Substitutions in a nanobody against an Arabidopsis Gnk2-homologous domain

The target was the Gnk2-homologous domain of putative cysteine-rich receptor-like protein kinase 31 from Arabidopsis thaliana.

Target sequence: LEPTHAVYNTMRFQGNLTAYTRTWDAFMNFMFTRVGQTRYLADISPRINQEPLSPDLIYALMQCIPGISSEDCETCLGKCVDDYQSCCNGFIGGVVNKPVCYFRWDGYKY

Starting nanobody, numbered sequentially along the chain: QVQLQESGGGLVQAGGSLRLSCAASGNTDDIYRMGWYRQAPGKEREFVAAILLRGGTDYADSVKGRFTISRDNAKNTVYLQMNSLKPEDTAVYYCASNSGSYWGQGTQVTVSS

Folding the sequences together gives this model.
């Protein structure tokens, strides 16, 4: 009975979706390799394929509670990304909150 | 581009075991997660198991304790060890990179009673 609490922005990315996916994968890989050590990571993606009329950056925050292992932190955050992609792939932002971790991303600067 | 190639499917009797492999090639530097999904005839594709870059694993409830996902990073290959197979495990098994950015062609697993 551990609920996931998630809220998604319903606007879809309006540029080249292949470029978005490629940038997303590289950015998530970068964040996952580091967040287990820090328990908190906020960062900005590389530019999405030079599309001038769409959001060209992804802003993301990953956070885990103190005291869990790097592996457990990565696993929880991986489930957050899976929830987004299974439900709502292509939406330009959201928050997924789980008992031991928190994932937020946005296509706008903040 | 990433190419994924599954292998190891086949016909097996209930209670038996199979080991599936998924080899990744191409631009694999951005793979942080590999997963297995399956689709039985007339049903929607469902999640089976996933493994993260540092070895964290997740399993569907229906396969916990029977299936084990593992990874050989040197070979860019993930494995799914399937034990105690049941007829309801019959499906085409697909490998996917990340959360579905790329998919393999699938390998058939058939479990006879």
């Amino acid at each position: 009975l551990e609920p996931t609490h998630a809220v998604y922005n319903t606007m879809r990315f309006q540029g080249n979706l292949t470029a978005y996916t490629r940038t997303w994968d590289a950015f998530m890989n970068f964040m996952f390799t580091r967040v287990g050590q820090t328990r908190y990571l906020a960062d900005i993606s590389p530019r999405i394929n030079q599309e001038p009329l769409s959001p060209d950056l992804i802003y993301a925050l990953m956070q885990c509670i103190p005291g869990i292992s790097s592996e457990d932190c990565e696993t929880c955050l991986g489930k957050c990304v899976d929830d987004y992609q299974s439900c709502c792939n292509g939406f330009i932002g959201g928050v997924v909150n789980k008992p031991v971790c928190y994932f937020r991303w946005d296509g706008y600067k903040y | 581009q990433v190419q994924l190639q599954e292998s190891g499917g086949g016909l097996v009797q209930a209670g038996g075991s199979l080991r599936l492999s998924c080899a990744a090639s191409g631009n694999t530097d951005d793979i942080y997660r590999m997963g297995w999904y399956r689709q039985a005839p007339g049903k929607e594709r469902e999640f089976v198991a996933a493994i993260l870059l540092r070895g964290g694993t997740d399993y569907a409830d229906s396969v916990k304790g029977r299936f084990t996902i593992s990874r050989d990073n040197a070979k860019n290959t993930v494995y799914l060890q399937m034990n105690s197979l049941k007829p309801e495990d019959t499906a085409v098994y697909y490998c996917a990179s990340n959360s579905g950015s790329y998919w393999g062609q699938g390998t058939q697993v058939t479990v006879s009673s």

All structures and binding outcomes here came from prediction, and none was measured.

The first design combined R33E and G56A, and of the two nanobodies, the starting one was predicted to be the better binder, so it remained the incumbent. The binder's Arg33, in CDR1, had formed a salt bridge with the target's Asp82, while Gly56, in CDR2, had made a backbone hydrogen bond to the target's Glu71. The variant could not be placed reliably. Glutamate would face Asp82 with a like charge, a plausible cause, although the alanine may also have contributed.

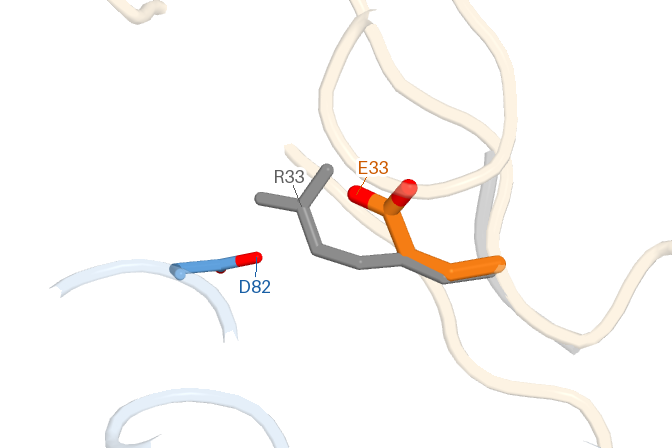
R33E overlaid on the earlier pose near Asp82, with the old side chain gray, the new one orange and the target's residues blue. The close-ups each come from a single predicted structure, whose polar contacts are dashed; the text goes by what most predictions agree on, which may be fewer bonds.

Once Y32I was introduced, the nanobody was predicted to bind more loosely, and the substitution was dropped. Tyr32, in CDR1, had rested against the target's Asp25, Met28, Asn29 and Phe32, all helical residues. No dependable pose emerged with isoleucine, which is hydrophobic but probably lacked the reach and flat face to cover that patch.

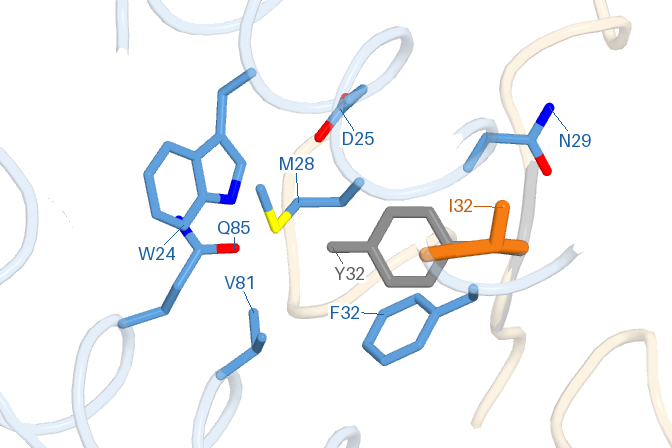
Y32I overlaid on the earlier pose among the target's Asp25, Met28, Asn29 and Phe32.

R33Y, L52N and R54K together seemed to hurt predicted binding, and the incumbent stayed. Besides Arg33's salt bridge, they affected two CDR2 contacts: Leu52 against the target's Glu74 and Thr75, and Arg54 against Glu74. The variant's position was uncertain, and the loss could not be divided among the three substitutions.

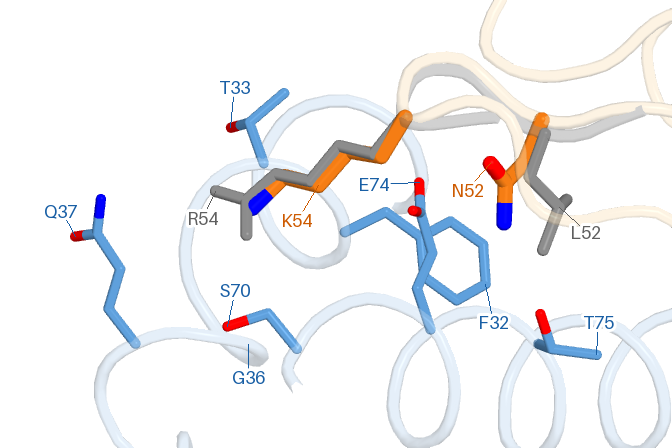
R54K and L52N overlaid on the earlier pose near the target's Phe32, Glu74 and Thr75.

When R54G was applied alone, predicted binding strengthened greatly, and this design became the incumbent. Arg54 had lain against the target's Glu74 without forming a salt bridge. Now the backbones of Gly54 and Gly55 both hydrogen-bonded to Glu74, while the binder's Ile31 and Tyr37 gained hydrogen bonds to the target's Asn29 and Asp82, respectively. Removing the long side chain apparently let the loop settle around Glu74. An acidic residue can be served well by backbone amides, even where a positive side chain looks like the natural partner.

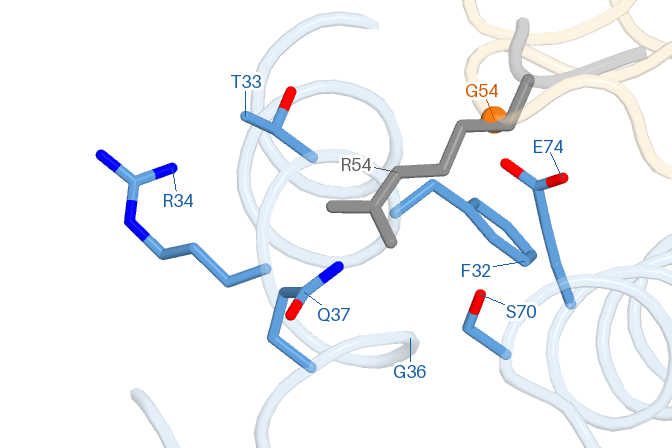
R54G near the target's Phe32, Thr33 and Glu74.

D58T pushed predicted binding sharply downward and was discarded. Asp58, in CDR2, had packed against the target's Lys79 and formed a salt bridge with it, whereas the threonine variant had no trustworthy pose. Threonine is polar but uncharged, so the result suggested that this site needed the negative charge.

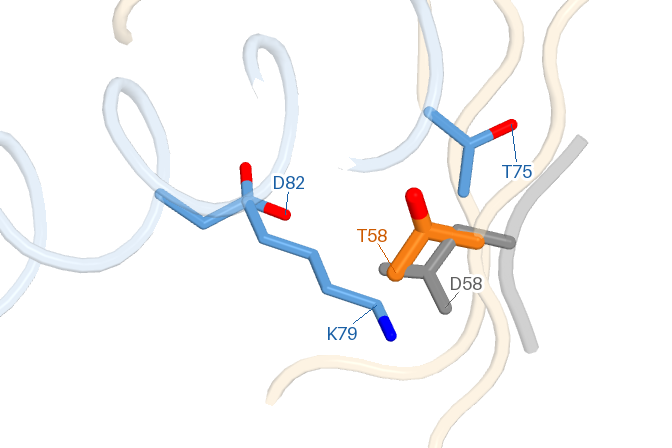
D58T beside the target's Thr75, Lys79 and Asp82.

Upon L52P, the complex was predicted to form far less readily, and the incumbent held. Leu52 had by then been touching the target's Phe32 and Glu74, but proline kept no stable contact. The backbone hydrogen bonds from Gly54 and Gly56 to Glu74 vanished, as did Ile31's to Asn29, and new packing between the binder's Tyr102 and the target's Thr21 did not compensate. Proline's rigid ring probably distorted the loop.

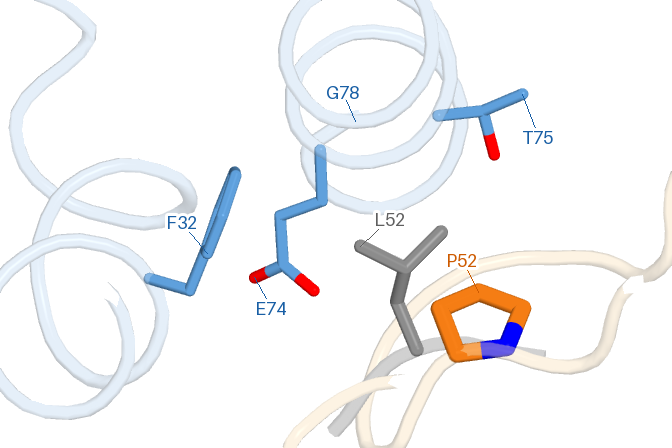
L52P near the target's Phe32, Glu74, Thr75 and Gly78.

Between the incumbent and a design with D29F and L53V, the better predicted binder was the variant, which took over. Phe29, in CDR1, kept the aspartate's backbone hydrogen bond to the target's Asn29. Val53, in CDR2, still packed against the target's Phe32, though without leucine's backbone bond to Glu74. The binder's Tyr37 and Ser99 also lost contacts with Asp82. These contacts did not explain the gain, and neither substitution was tested alone.

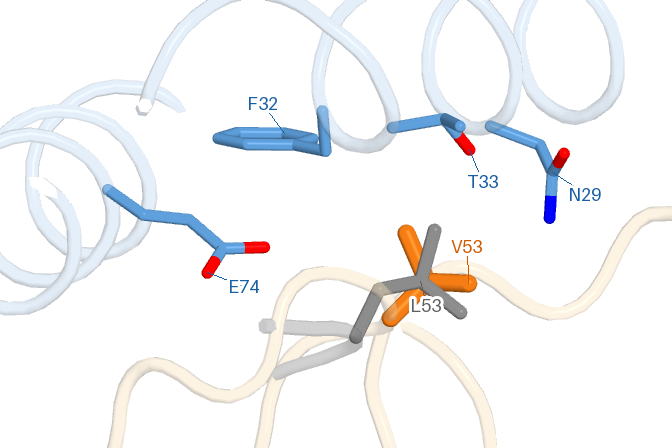
L53V beside the target's Asn29, Phe32, Thr33 and Glu74.

With R33Y and S101D in place, the nanobody was expected to bind far more loosely, so neither was kept. Arg33 had supplied the salt bridge to the target's Asp82, and Ser101, in CDR3, had only grazed the target's Asp25. No reliable pose was found. The pair removed a favorable charge pairing and risked a repulsive one, and either could have mattered.

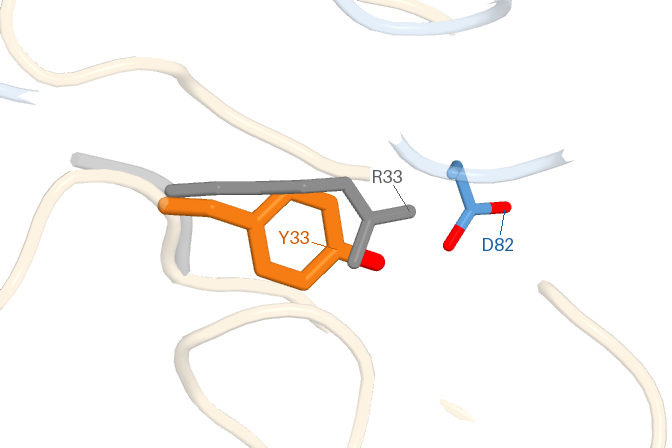
R33Y overlaid on the earlier pose beside the target's Asp82.

D30T, M34V and L52F together appeared to help predicted binding and were carried forward. In CDR1, Asp30 had pressed against the target's Asp25 and Ala26, whereas threonine only brushed them and Asn29. Position 34 made no lasting contact before or after. Phe52 kept leucine's packing on the target's Glu74 and Gly78 but lost Phe32, and the binder's Ser99 switched its hydrogen bond from Asp82 to Gln85. A glycine leaves room on a helix for a ring to lie close, and removing a charge near Asp25 may also have helped, but the contributions were not separated.

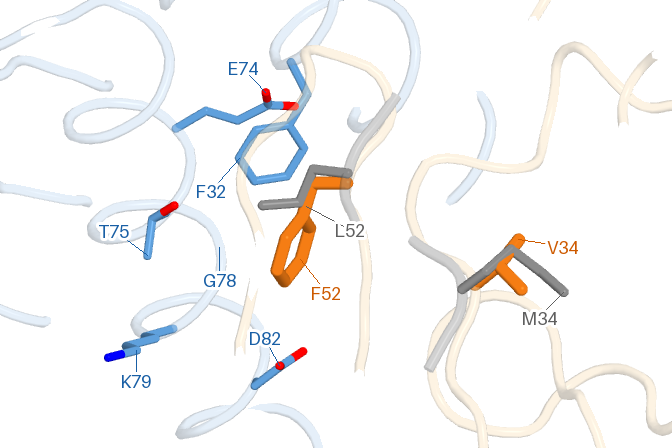
L52F and M34V, with the target's Phe32, Glu74, Gly78 and Asp82.

When R33H was applied, predicted binding weakened greatly, and the incumbent stayed. Histidine hydrogen-bonded to the target's Asp82, but arginine's salt bridge and packing were gone. The binder's Tyr32 gained a hydrogen bond to the target's Gln85 as Ser99 lost one, and Thr30 and Phe52 added some packing. This single substitution suggested that a shorter, mostly neutral side chain could not replace arginine's charge and reach.

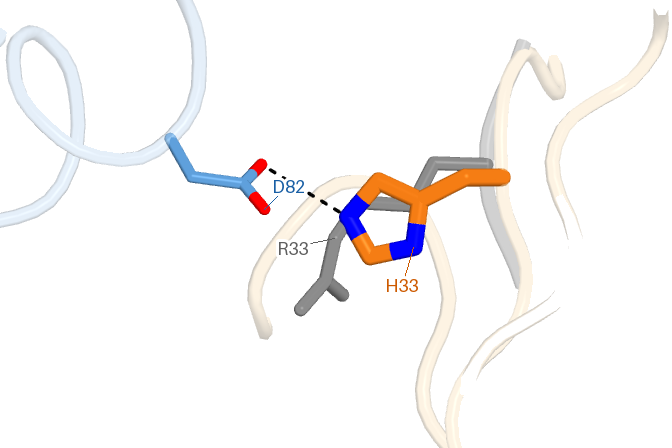
R33H beside the target's Asp82.

D58R with N98M drove predicted binding steeply down and was set aside. Asp58 had paired with the target's Lys79, and Asn98, in CDR3, had touched and hydrogen-bonded to the target's Asp25. The variant had no dependable placement. Arginine would put a positive charge against lysine, and methionine could not supply asparagine's hydrogen bond, so both were plausible liabilities.

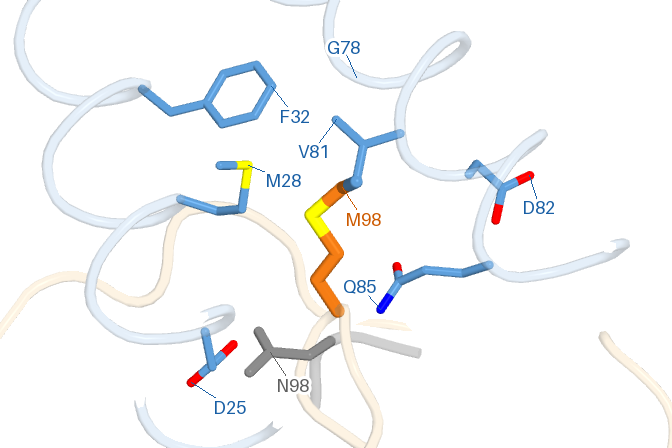
N98M near the target's Asp25, Met28, Val81 and Gln85.

Upon S101T, the complex was predicted to form about as readily as before, and the incumbent kept its serine. Ser101 had skimmed the target's Thr21 and Asp25, and threonine skimmed only Asp25. An extra methyl group apparently mattered little at so light a contact.

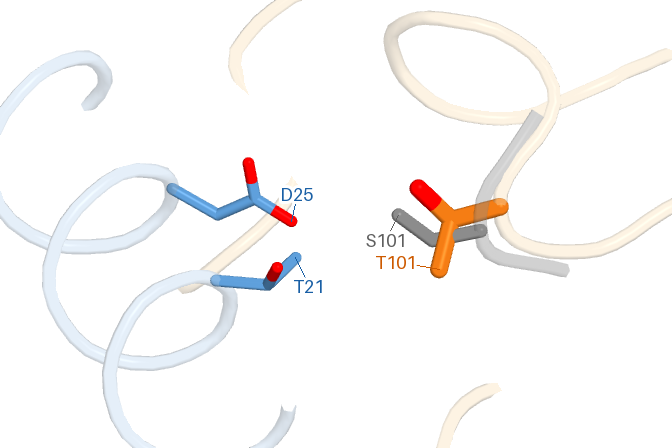
S101T near the target's Thr21 and Asp25.

Set against a design with Y32H, F52S and N98G, the incumbent was by far the better predicted binder and remained. Tyr32 had covered the target's Asp25, Met28, Asn29, Phe32 and Val81, Phe52 had lain on Glu74 and Gly78, and Asn98 had hydrogen-bonded to Asp25. All three side chains shrank, and the model could not settle on a pose. Lost contact surface was a likely cause, though no single position could be blamed.

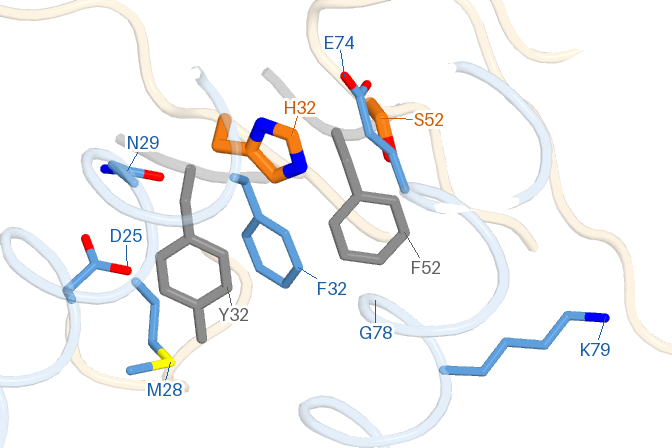
Y32H and F52S near the target's Asp25, Met28, Phe32, Glu74 and Gly78.

Once I31T and T57L were introduced, the nanobody was expected to bind more loosely, and both were rejected. Position 31, in CDR1, and position 57, in CDR2, kept their backbone hydrogen bonds to the target's Asn29 and Thr75, respectively. Phe52 gained packing on Thr75, while Ser99 lost its hydrogen bond to Gln85. That loss may have counted, but the contacts offered no clear explanation.

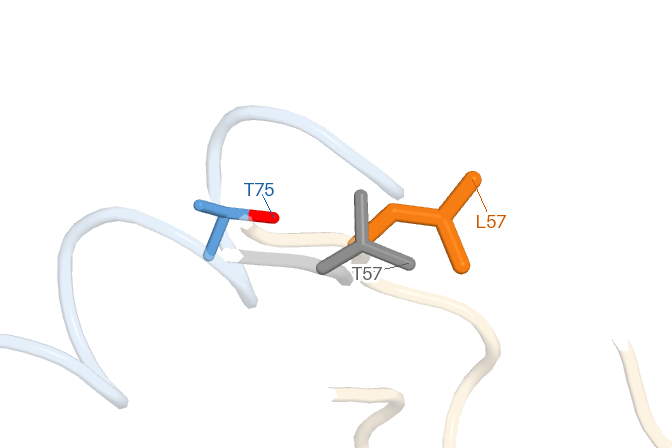
T57L beside the target's Thr75.

G54A with S101N seemed to improve predicted binding, and this design became the incumbent. Ala54 preserved glycine's backbone hydrogen bond to the target's Glu74, so a methyl group evidently fitted there. Asn101 made a hydrogen bond to the target's Asp25, which serine had been only grazing, and Phe52 extended its packing to Thr75. The longer, neutral side chain at 101 was a plausible source of the gain, but neither substitution was isolated.

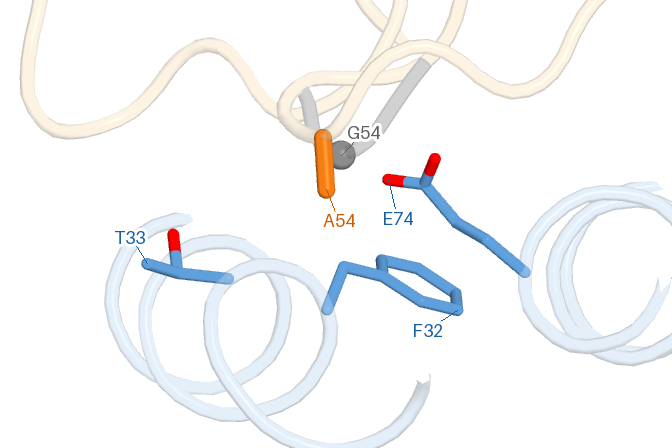
G54A near the target's Phe32, Thr33 and Glu74.

When T30D, F52I and A54G were applied, predicted binding weakened greatly, and the incumbent held. Asp30, like threonine, touched the target only lightly around Asp25. Ile52 packed against the target's Phe32 and Gly78 but gave up Glu74 and Thr75. Positions 53 and 54 both lost their backbone hydrogen bonds to Glu74, although Val53 gained contact with the target's Thr33. Because Asp30 and Gly54 had appeared in earlier incumbents, the branched isoleucine was the likeliest suspect for shifting the loop, though it was not tested alone.

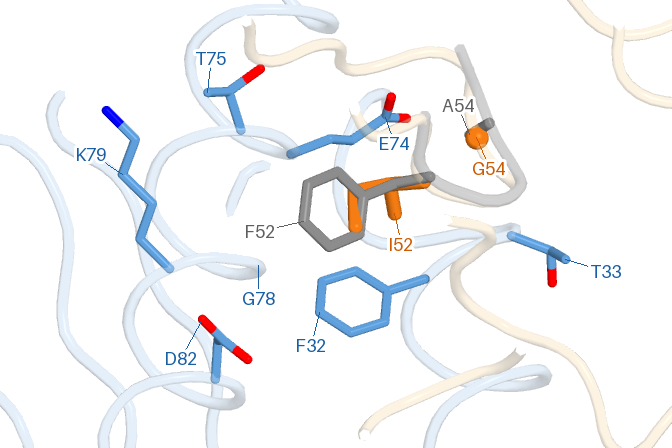
F52I and A54G near the target's Phe32, Glu74, Thr75 and Gly78.

T30N, F52Y and G56S pushed predicted binding far downward and were not kept. Locally they looked harmless: Asn30 packed more closely than threonine on the target's Asp25 and Ala26, Tyr52 kept phenylalanine's contacts, and Ser56 retained the backbone bond to Glu74 while adding another hydrogen bond and packing on Glu71 and Glu74. However, the binder's Phe29 and Ile31 lost their backbone bonds to the target's Asn29, and Tyr32 lost Val81. The local gains apparently came at the expense of CDR1's fit.

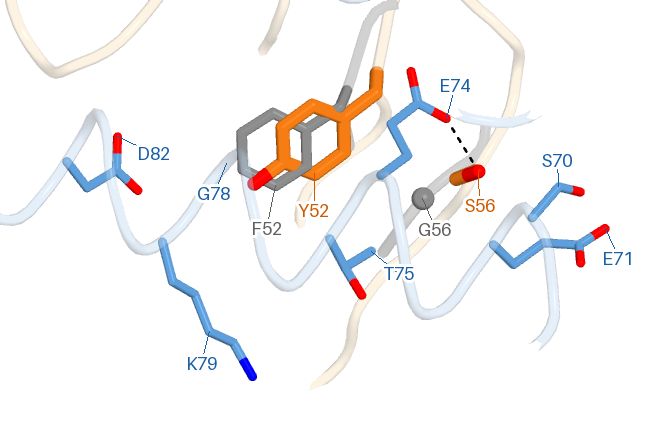
F52Y and G56S near the target's Glu71, Glu74, Thr75 and Gly78.

The best design overall was therefore the incumbent formed by G54A and S101N. It differed from the start by D29F, D30T, M34V, L52F, L53V, R54A and S101N, had a confidently modelled interface, and was predicted to bind far better.

Final sequence: QVQLQESGGGLVQAGGSLRLSCAASGNTFTIYRVGWYRQAPGKEREFVAAIFVAGGTDYADSVKGRFTISRDNAKNTVYLQMNSLKPEDTAVYYCASNSGNYWGQGTQVTVSS

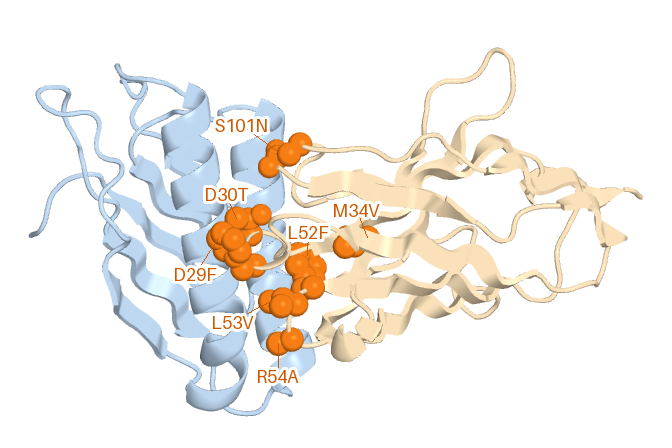
The whole final complex, with the target pale blue, the binder pale orange and side chains that differ from the start as orange spheres.

For this helical surface, the predictions favored two salt bridges, from the binder's Arg33 to the target's Asp82 and from Asp58 to Lys79, along with Tyr32's ring spread over the patch around Met28 and Phe32. They favored a small residue at 54, with the backbone of positions 53 to 56 gathered around the target's Glu74, and the backbone of 29 and 31 bonded to its Asn29. With less direct evidence, they favored Phe52 over the target's Gly78, valine at 53 against its Phe32, and neutral polar side chains in CDR3: Asn98 and Asn101 for Asp25, and Ser99 for Gln85.

The predictions argued against removing either salt bridge, shrinking Tyr32, placing proline at 52 or keeping a long side chain at 54. More tentatively, they disfavored like charges facing each other, replacing Gly56, and added contacts that came at the cost of those backbone hydrogen bonds.